A nanobody against sulfide:quinone oxidoreductase

The target is sulfide:quinone oxidoreductase from Aquamicrobium, shown here as a sequence that may be one domain of it: MWPFSLFGQPRKVHINLRHERFATANQIRPEDIPMLAEQGYAAVICVRPDNEQPNQPTFEEIAGEARKHGMKAFYIPVSSVPTVDQAERFKKVMANIDGPVLGYCRSGTRAAILYSLLER
The starting template is a nanobody, with residues numbered sequentially along the chain: QVQLQESGGGLVQAGGSLKLSCTASGLTSSITTMGWFRQIARKKREFVASINLIRGTTNYLDSVKGRFIISRDDAKNTLYLQMNSLKPEDTAVYYCAALERKRSGNIIILTQYWGQGTQVTVSS

Predicted starting complex, target first:
């Protein structure tokens, strides 16, 4: 068992409210899912492609934990600028969710840009 | 600064019970939720139970529901986990956690604080 300190510095998730049904955040971890579900999020949308950085949780790790808490998870990876196809997928996902949705990537910026395409 | 200290772990035979305690200091009105996580050897940390400090609502990992009971004593700033009908698969290090929620306009910062953990070993 290699050491993994759980007593490191506290982890922070920075959430930016964009709309009553949509917020963006920096990279989340599986350990954040129980509290996000308790805060009332019905779904997460991962906008960050897997394997961008070391120690990055995979989408499936997040989705697996979300399933345990009745939260939906969707994968719409955006490397730089969202495409029209990605915006259409995002629109369809949002239409199928009752309740607030949290979109995340490394910093939240790609998720915010993706959301802004709906408001056009 | 929020600080959490777990106690009450130990060795117990399958079918037995243990009660874990988590003494907290530095709690503010921004702490909305407290809970328990566990780390089974060579596996990732998993959620066990939580309690919302405002609404009093509780949530449990499905495999512990009906066996584990989370509760608190506000006068002592202490969180408890009563663990009944213990199974060898419950063997883990149990961690106390506290969630801080701060909002300023459209920005919410969620901060998760952790204790040091207490070992629970369930022998067959």
């Amino acid at each position: 068992m290699w050491p993994f300190s759980l007593f490191g510095q506290p982890r922070k998730v920075h959430i930016n409210l964009r709309h009553e049904r949509f917020a963006t955040a920096n990279q989340i971890r599986p350990e954040d899912i129980p509290m996000l579900a308790e805060q009332g999020y019905a779904a997460v949308i991962c906008v960050r492609p897997d394997n961008e950085q070391p120690n990055q949780p995979t989408f499936e790790e997040i989705a697996g934990e979300a399933r345990k808490h009745g939260m939906k998870a969707f994968y719409i990876p955006v490397s730089s600028v969202p495409t029209v196809d990605q915006a259409e997928r995002f629109k369809k996902v949002m239409a199928n969710i009752d309740g607030p949705v949290l979109g995340y990537c490394r910093s939240g910026t790609r998720a915010a840009i993706l959301y802004s395409l709906l408001e056009r | 600064q929020v600080q959490l200290q777990e106690s009450g772990g130990g060795l117990v035979q399958a079918g037995g019970s243990l009660k874990l305690s988590c003494t907290a200091s530095g709690l503010t009105s921004s702490i909305t939720t407290m809970g328990w996580f566990r780390q089974i050897a060579r596996k990732k940390r998993e959620f066990v139970a939580s309690i919302n400090l405002i609404r009093g609502t509780t949530n449990y990992l499905d495999s512990v529901k009906g066996r584990f009971i989370i509760s608190r004593d506000d006068a002592k700033n202490t969180l408890y986990l009563q663990m009944n009908s213990l199974k060898p698969e419950d063997t883990a290090v149990y961690y106390c956690a506290a969630l801080e929620r701060k909002r300023s306009g459209n920005i919410i910062i969620l901060t998760q604080y952790w204790g040091q953990g207490t070992q629970v070993t369930v022998s067959s």
Structures and outcomes alike are computed, not measured: each effect comes from setting a structure prediction model's interface scores for one design against those for another.

What happens when L110, in the nanobody's CDR3, is swapped for a smaller, more polar residue in the mutant L110T?
Result: predicted affinity falls by a large margin, and the template keeps L110. In the template, the backbone of L110 hydrogen-bonds with the backbone of the target's V13, while its side chain packs against the target's I15, M35 and Q39. With T110, the model no longer places the nanobody on the target with any confidence, so there are no new contacts to compare. A likely reason is that threonine offers too little greasy surface to replace leucine beside I15 and M35.

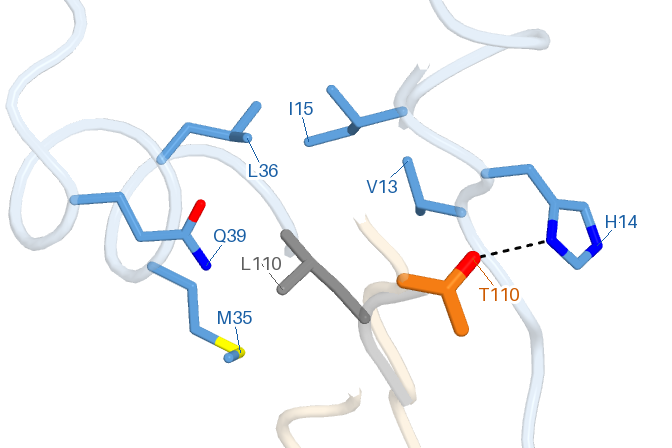
L110T in close-up, with the old side chain in gray, the new one in orange and the target's residues, including V13, I15, M35 and Q39, in blue. Only one of the repeated predictions is pictured each time, with dashes for its possible hydrogen bonds; the text goes by what most predictions agree on, which may be fewer bonds.

Two positions further along CDR3 sits Q112. Does it help to trade this polar side chain for a greasy one, as in Q112I?
Result: predicted binding is improved, and I112 joins the template. Q112 uses its side chain to hydrogen-bond to the backbone of the target's E31 and also packs on M35. I112 gives up both, yet keeps the backbone hydrogen bond with R11 of the target. Nearby, the nanobody's T33 and F37 now pack on M35, while L110 loses its contact there. The gain may reflect a nonpolar side chain being more at home than a polar one close to M35, although the contacts of I112 itself do not show this directly.

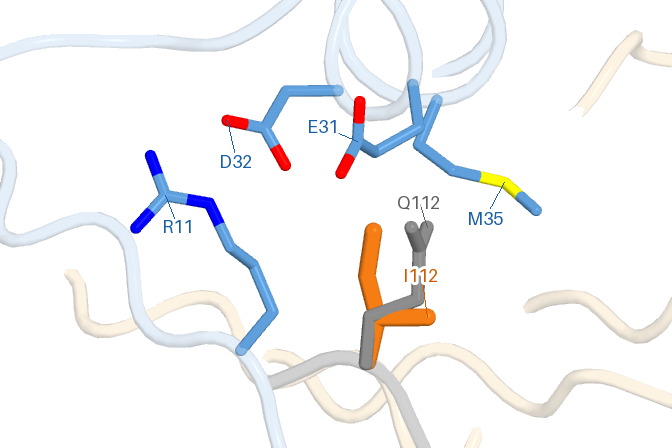
Q112I in close-up, with the target's R11, E31, D32 and M35.

Now turn to CDR2. What does trimming L53 to a slightly smaller greasy residue do, in the mutant L53V?
Result: predicted binding is unchanged, and the template keeps L53. Neither leucine nor valine makes a lasting contact with the target here. With nothing on the target to lean against, a small change in side-chain size has little to act on.

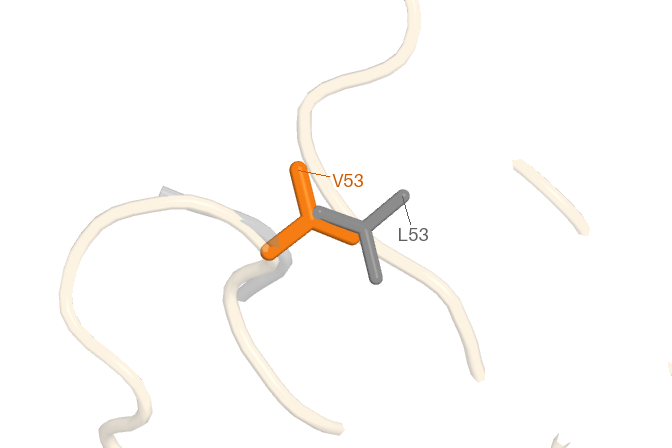
L53V in close-up, where no target residue lies near enough to be drawn.

What if two neighbours in CDR1 change together, T32 to an acid and T33 to a smaller alcohol, giving T32E and T33S?
Result: the mutant scores neither clearly above nor clearly below the template, which stays as it is. In the template, T32 hydrogen-bonds to the target's Q39, and T33 packs on M35 and E38 while hydrogen-bonding to E38. After the changes, E32 only grazes Q39 and S33 only grazes E38. F37 loses its contacts with P34 and M35, and I108 its packing on I15, while L110 regains M35. So a good deal of contact disappears at little predicted cost, which suggests that these CDR1 contacts carry little weight, at least when both changes are made together.

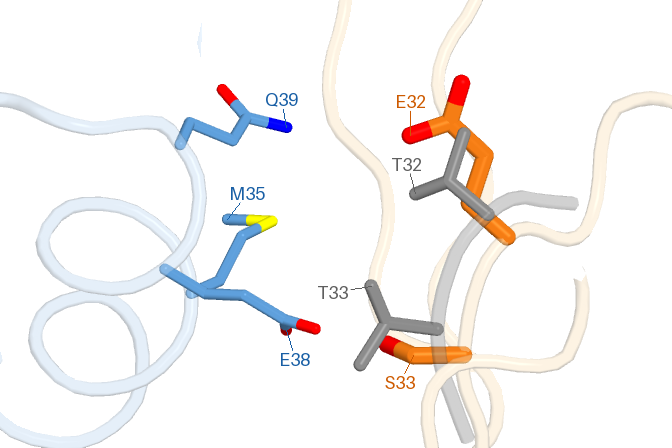
T32E and T33S in close-up, with the target's M35, E38 and Q39.

Suppose I112 goes back to glutamine while K102, also in CDR3, becomes an acid: K102D with I112Q. Where does that leave the design?
Result: predicted affinity decreases, and both changes are dropped. Residue 102 has no lasting contact with the target as either lysine or aspartate. Q112 keeps the backbone hydrogen bond with R11 and even adds a hydrogen bond to the target's D32 and packing on M35. More contacts, then, but a weaker prediction. The drop agrees with the earlier preference for isoleucine over glutamine at 112, but with K102D present it cannot be pinned on either change alone.

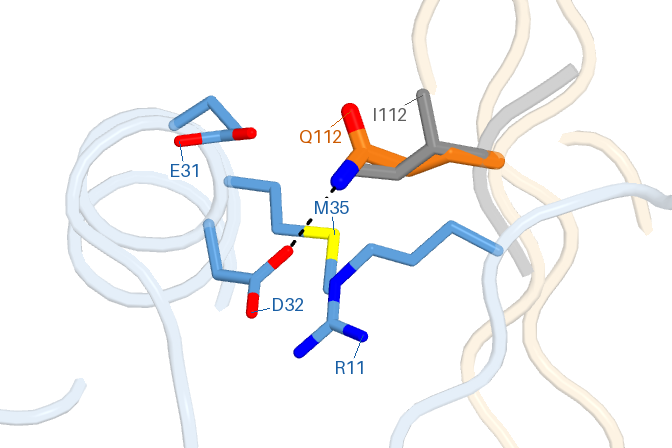
I112Q in close-up, with the target's R11, E31, D32 and M35.

Can the greasy character of L110 be kept in a smaller side chain, if T33 is made greasy as well? The mutant is T33V with L110V.
Result: predicted binding is weaker, and the template keeps T33 and L110. V110 holds the backbone hydrogen bond with V13 but loses the side-chain packing on I15 and Q39. V33 still packs on M35 but cannot hydrogen-bond to E38 through its side chain as threonine can. N59 picks up a hydrogen bond to E38, while F37 lets go of M35 and I108 of I15. Lost packing from the shorter V110 is a plausible cause, though the two changes are not separated.

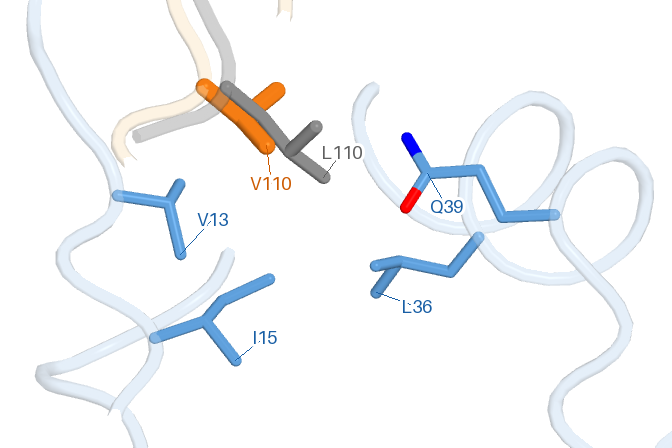
L110V in close-up, with the target's V13, I15, L36 and Q39.

What follows from placing asparagine at two sites at once, S30N in CDR1 and L99N in CDR3?
Result: predicted affinity increases, and N30 and N99 are both carried forward. Residue 30 has no lasting contact with the target before or after. L99 packs on M35 and Q39, whereas N99 packs on M35 alone, and R101 takes up the contact with Q39. L110 packs on M35 again, but T33 loses both its packing on M35 and its hydrogen bond to E38, and F37 loses M35. This exchange does not plainly explain the gain, and neither asparagine can be given the credit by itself.

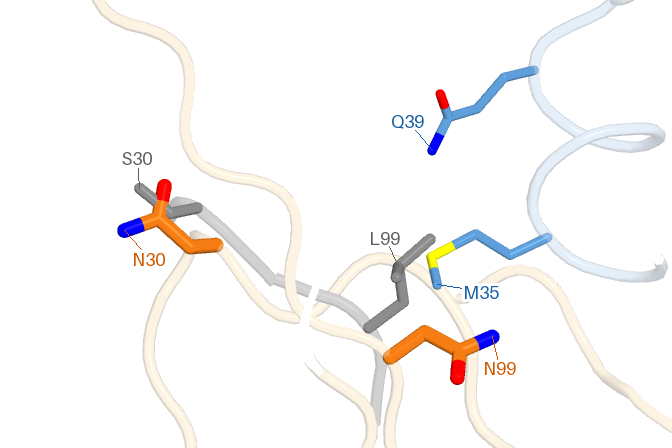
S30N and L99N in close-up, with the target's M35 and Q39.

How does CDR3 respond when a charged residue turns greasy and a glycine turns into a large aromatic, in R101V with G105F?
Result: the mutant scores below the template, which keeps R101 and G105. V101 still packs on Q39, and residue 105 does no more than graze L17, even as phenylalanine. The losses lie elsewhere: K44 drops its salt bridge with the target's E61, N52 its packing on E38, and N106 its packing on L17. The big F105 gains no real hold on the target, but which change does the harm remains open.

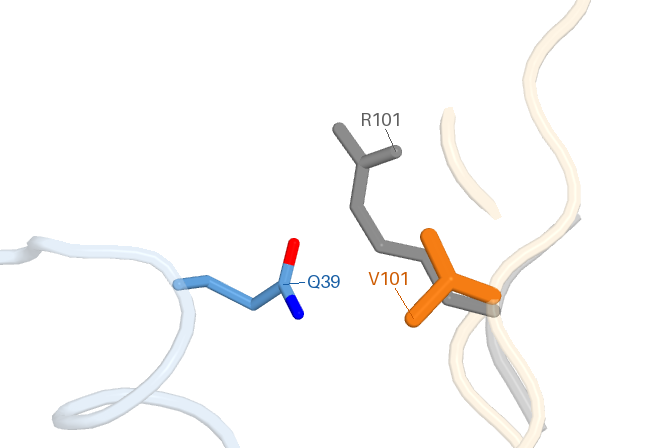
R101V in close-up, with the target's Q39.

I109 in CDR3 lies near the target's basic K12. Would an acid do better there, as in I109D?
Result: predicted binding is unchanged, so I109 stays. The isoleucine packs on K12 and H14; the aspartate exchanges that for a hydrogen bond to H14, and K44 loses its salt bridge with E61. A polar contact seems to stand in for a greasy one here, with no net benefit.

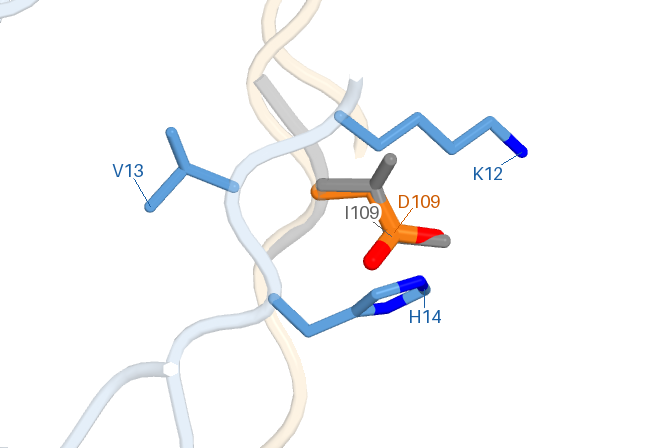
I109D in close-up, with the target's K12, V13 and H14.

N106, also in CDR3, lies against L17. Does a longer, greasier side chain gain anything, in N106M?
Result: predicted affinity neither rises nor falls, and N106 remains. Both residues form a backbone hydrogen bond with the backbone of L17, and both pack on its side chain. With the same contacts kept, an even score is no surprise.

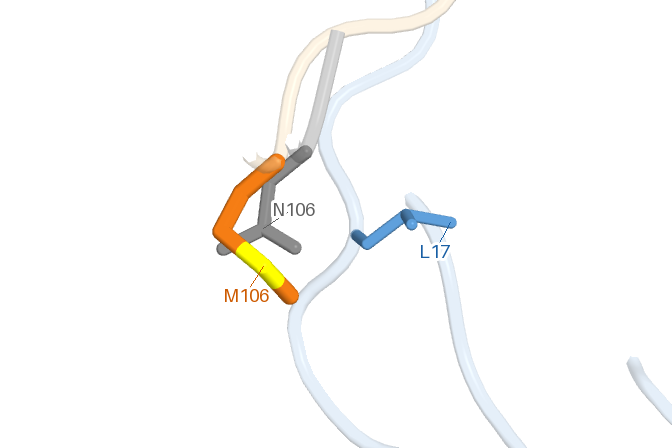
N106M in close-up, with the target's L17.

Back to position 112. Is isoleucine's full size needed, or will the slightly smaller valine of I112V serve?
Result: predicted affinity falls, and I112 stays. In the current template I112 packs on E31 and M35. V112 only skims P10, R11, D32 and M35, without settling firmly on any of them. Being one carbon shorter, valine probably fills this spot less well.

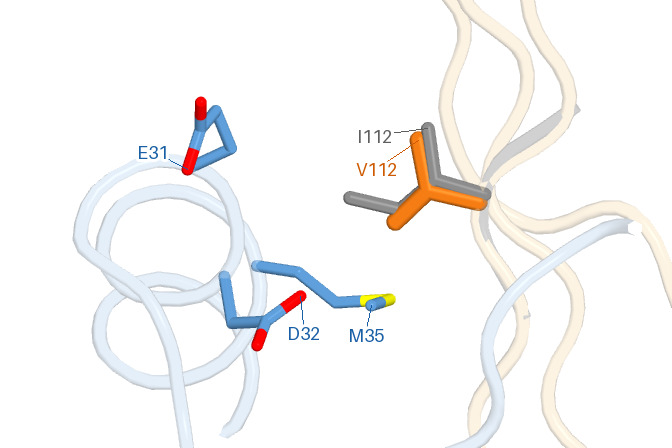
I112V in close-up, with the target's E31, D32 and M35.

What about going larger at 112 while making 99 greasy again, with N99V and I112F together?
Result: predicted binding is reduced, and the template keeps N99 and I112. V99 still packs on M35. F112 packs on D32 and M35 and has a backbone hydrogen bond with R11, but it loses E31. T33 recovers its contacts with M35 and E38, while R101 loses Q39 and L110 loses M35. The contact list is hardly poorer, so it does not explain the fall, and the two changes cannot be told apart.

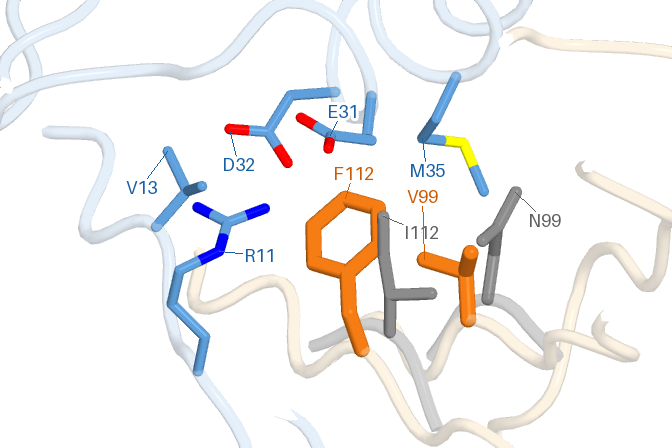
N99V and I112F in close-up, with the target's R11, V13, E31, D32 and M35.

Do two small serines make a difference in CDR3, in G105S with T111S?
Result: predicted binding holds level, and the template keeps G105 and T111. S105 makes no lasting contact, where G105 merely grazed L17. T111 hydrogen-bonds to the target's K12; S111 only brushes K12 and its neighbours, and R101 loses Q39. The hydrogen bond to K12 therefore looks dispensable, at least in this pair.

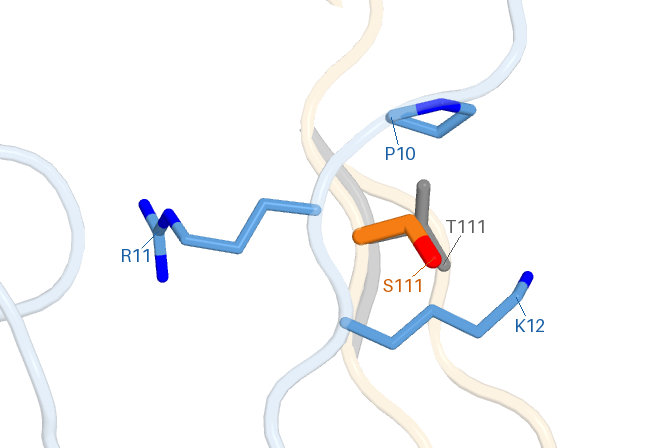
T111S in close-up, with the target's P10, R11 and K12.

Can I107 in CDR3 be replaced by a bulky aromatic, as in I107F?
Result: the mutant scores on a par with the template, and I107 stays. Isoleucine and phenylalanine both pack on the target's N16, although N52 loses its packing on E38. The extra size appears to be tolerated without being rewarded.

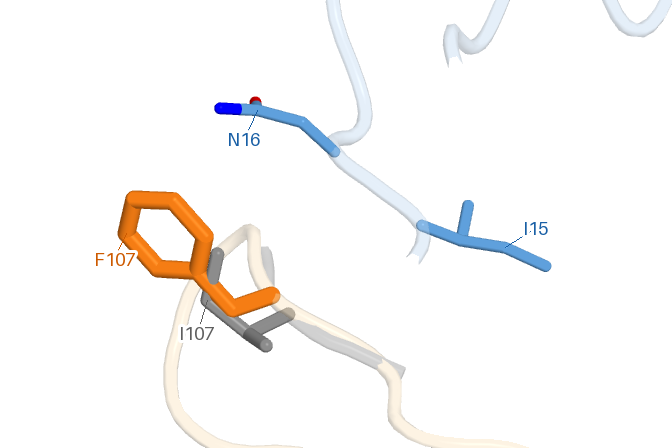
I107F in close-up, with the target's I15 and N16.

If valine falls short at 112, does it also fall short at 108, in I108V?
Result: no, predicted affinity stays where it was, and the template keeps I108. V108 retains the backbone hydrogen bond with I15 and the packing on I15 and L17. R103 gains packing on L17, and N52 loses E38. Here the smaller greasy side chain seems to be enough.

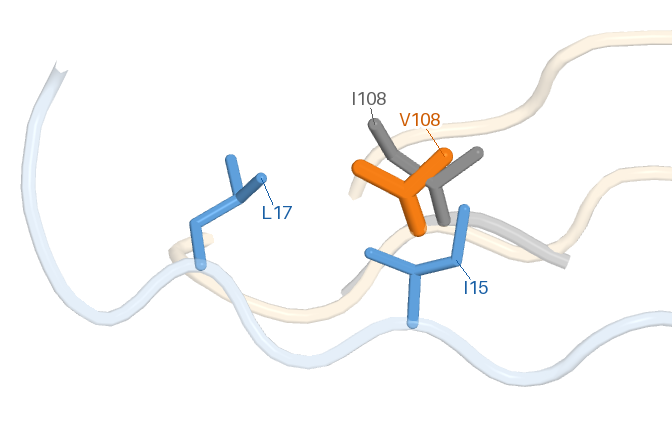
I108V in close-up, with the target's I15 and L17.

Would a longer acid at 109 reach K12 where aspartate did not, in I109E?
Result: predicted binding is again unchanged, and I109 remains. E109 packs on K12 and H14, forms a salt bridge with K12 and hydrogen-bonds to H14. Even this fuller set of contacts brings no predicted gain, perhaps because a salt bridge at an exposed surface often adds little.

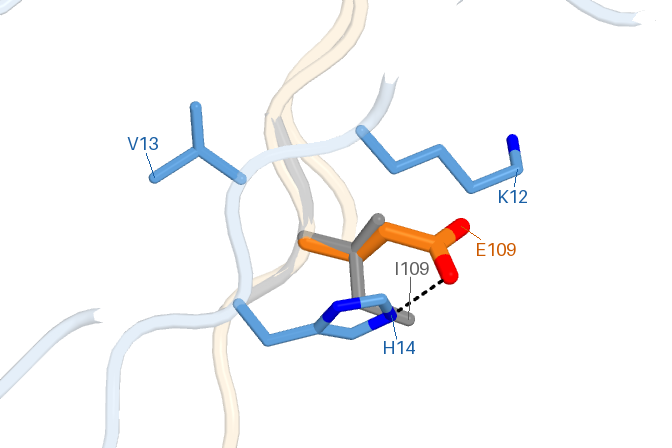
I109E in close-up, with the target's K12, V13 and H14.

The best design overall is the template carrying Q112I, S30N and L99N, and its predicted binding is far stronger than that of the starting nanobody: QVQLQESGGGLVQAGGSLKLSCTASGLTSNITTMGWFRQIARKKREFVASINLIRGTTNYLDSVKGRFIISRDDAKNTLYLQMNSLKPEDTAVYYCAANERKRSGNIIILTIYWGQGTQVTVSS

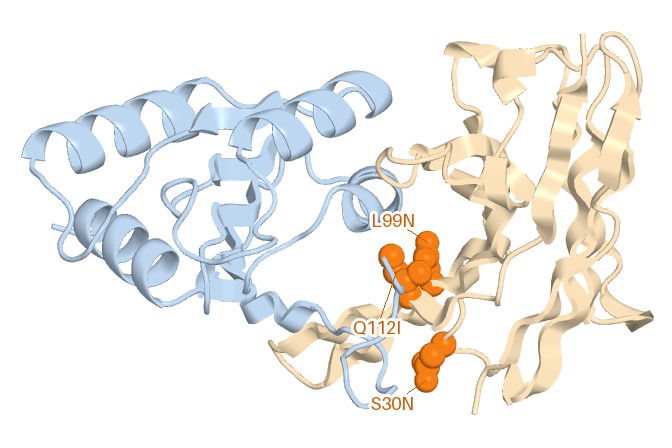
The whole final complex, with the target in pale blue, the nanobody in pale orange and the side chains that differ from the start as orange spheres.

What does this target want from a binder? The predictions favor a CDR3 that runs along the target's strand from V13 to L17, with the backbones of 106, 108 and 110 hydrogen-bonding to L17, I15 and V13. Within that stretch, position 110 is the most sensitive. It favors leucine, which packs on I15 and M35; threonine is strongly disfavored, and valine fares worse in a pair with T33V.

Position 112, beside E31 and M35, favors isoleucine. Glutamine and valine score lower, and phenylalanine does so when combined with N99V. At 99, asparagine is part of a favorable pair and valine part of an unfavorable one, which hints at a polar residue near M35 without proving it.

Other positions are more forgiving. Residue 108 accepts isoleucine or valine, 107 accepts isoleucine or phenylalanine, and 106 accepts asparagine or methionine. Position 109 accepts isoleucine or either acid, so extra charge facing K12 is not a dependable route to stronger predicted binding. What to avoid, then, is shrinking or adding polarity at 110 and 112, and, more tentatively, the pairing of R101V with G105F. Counting contacts is a poor guide by itself: some mutants gain them and still score lower.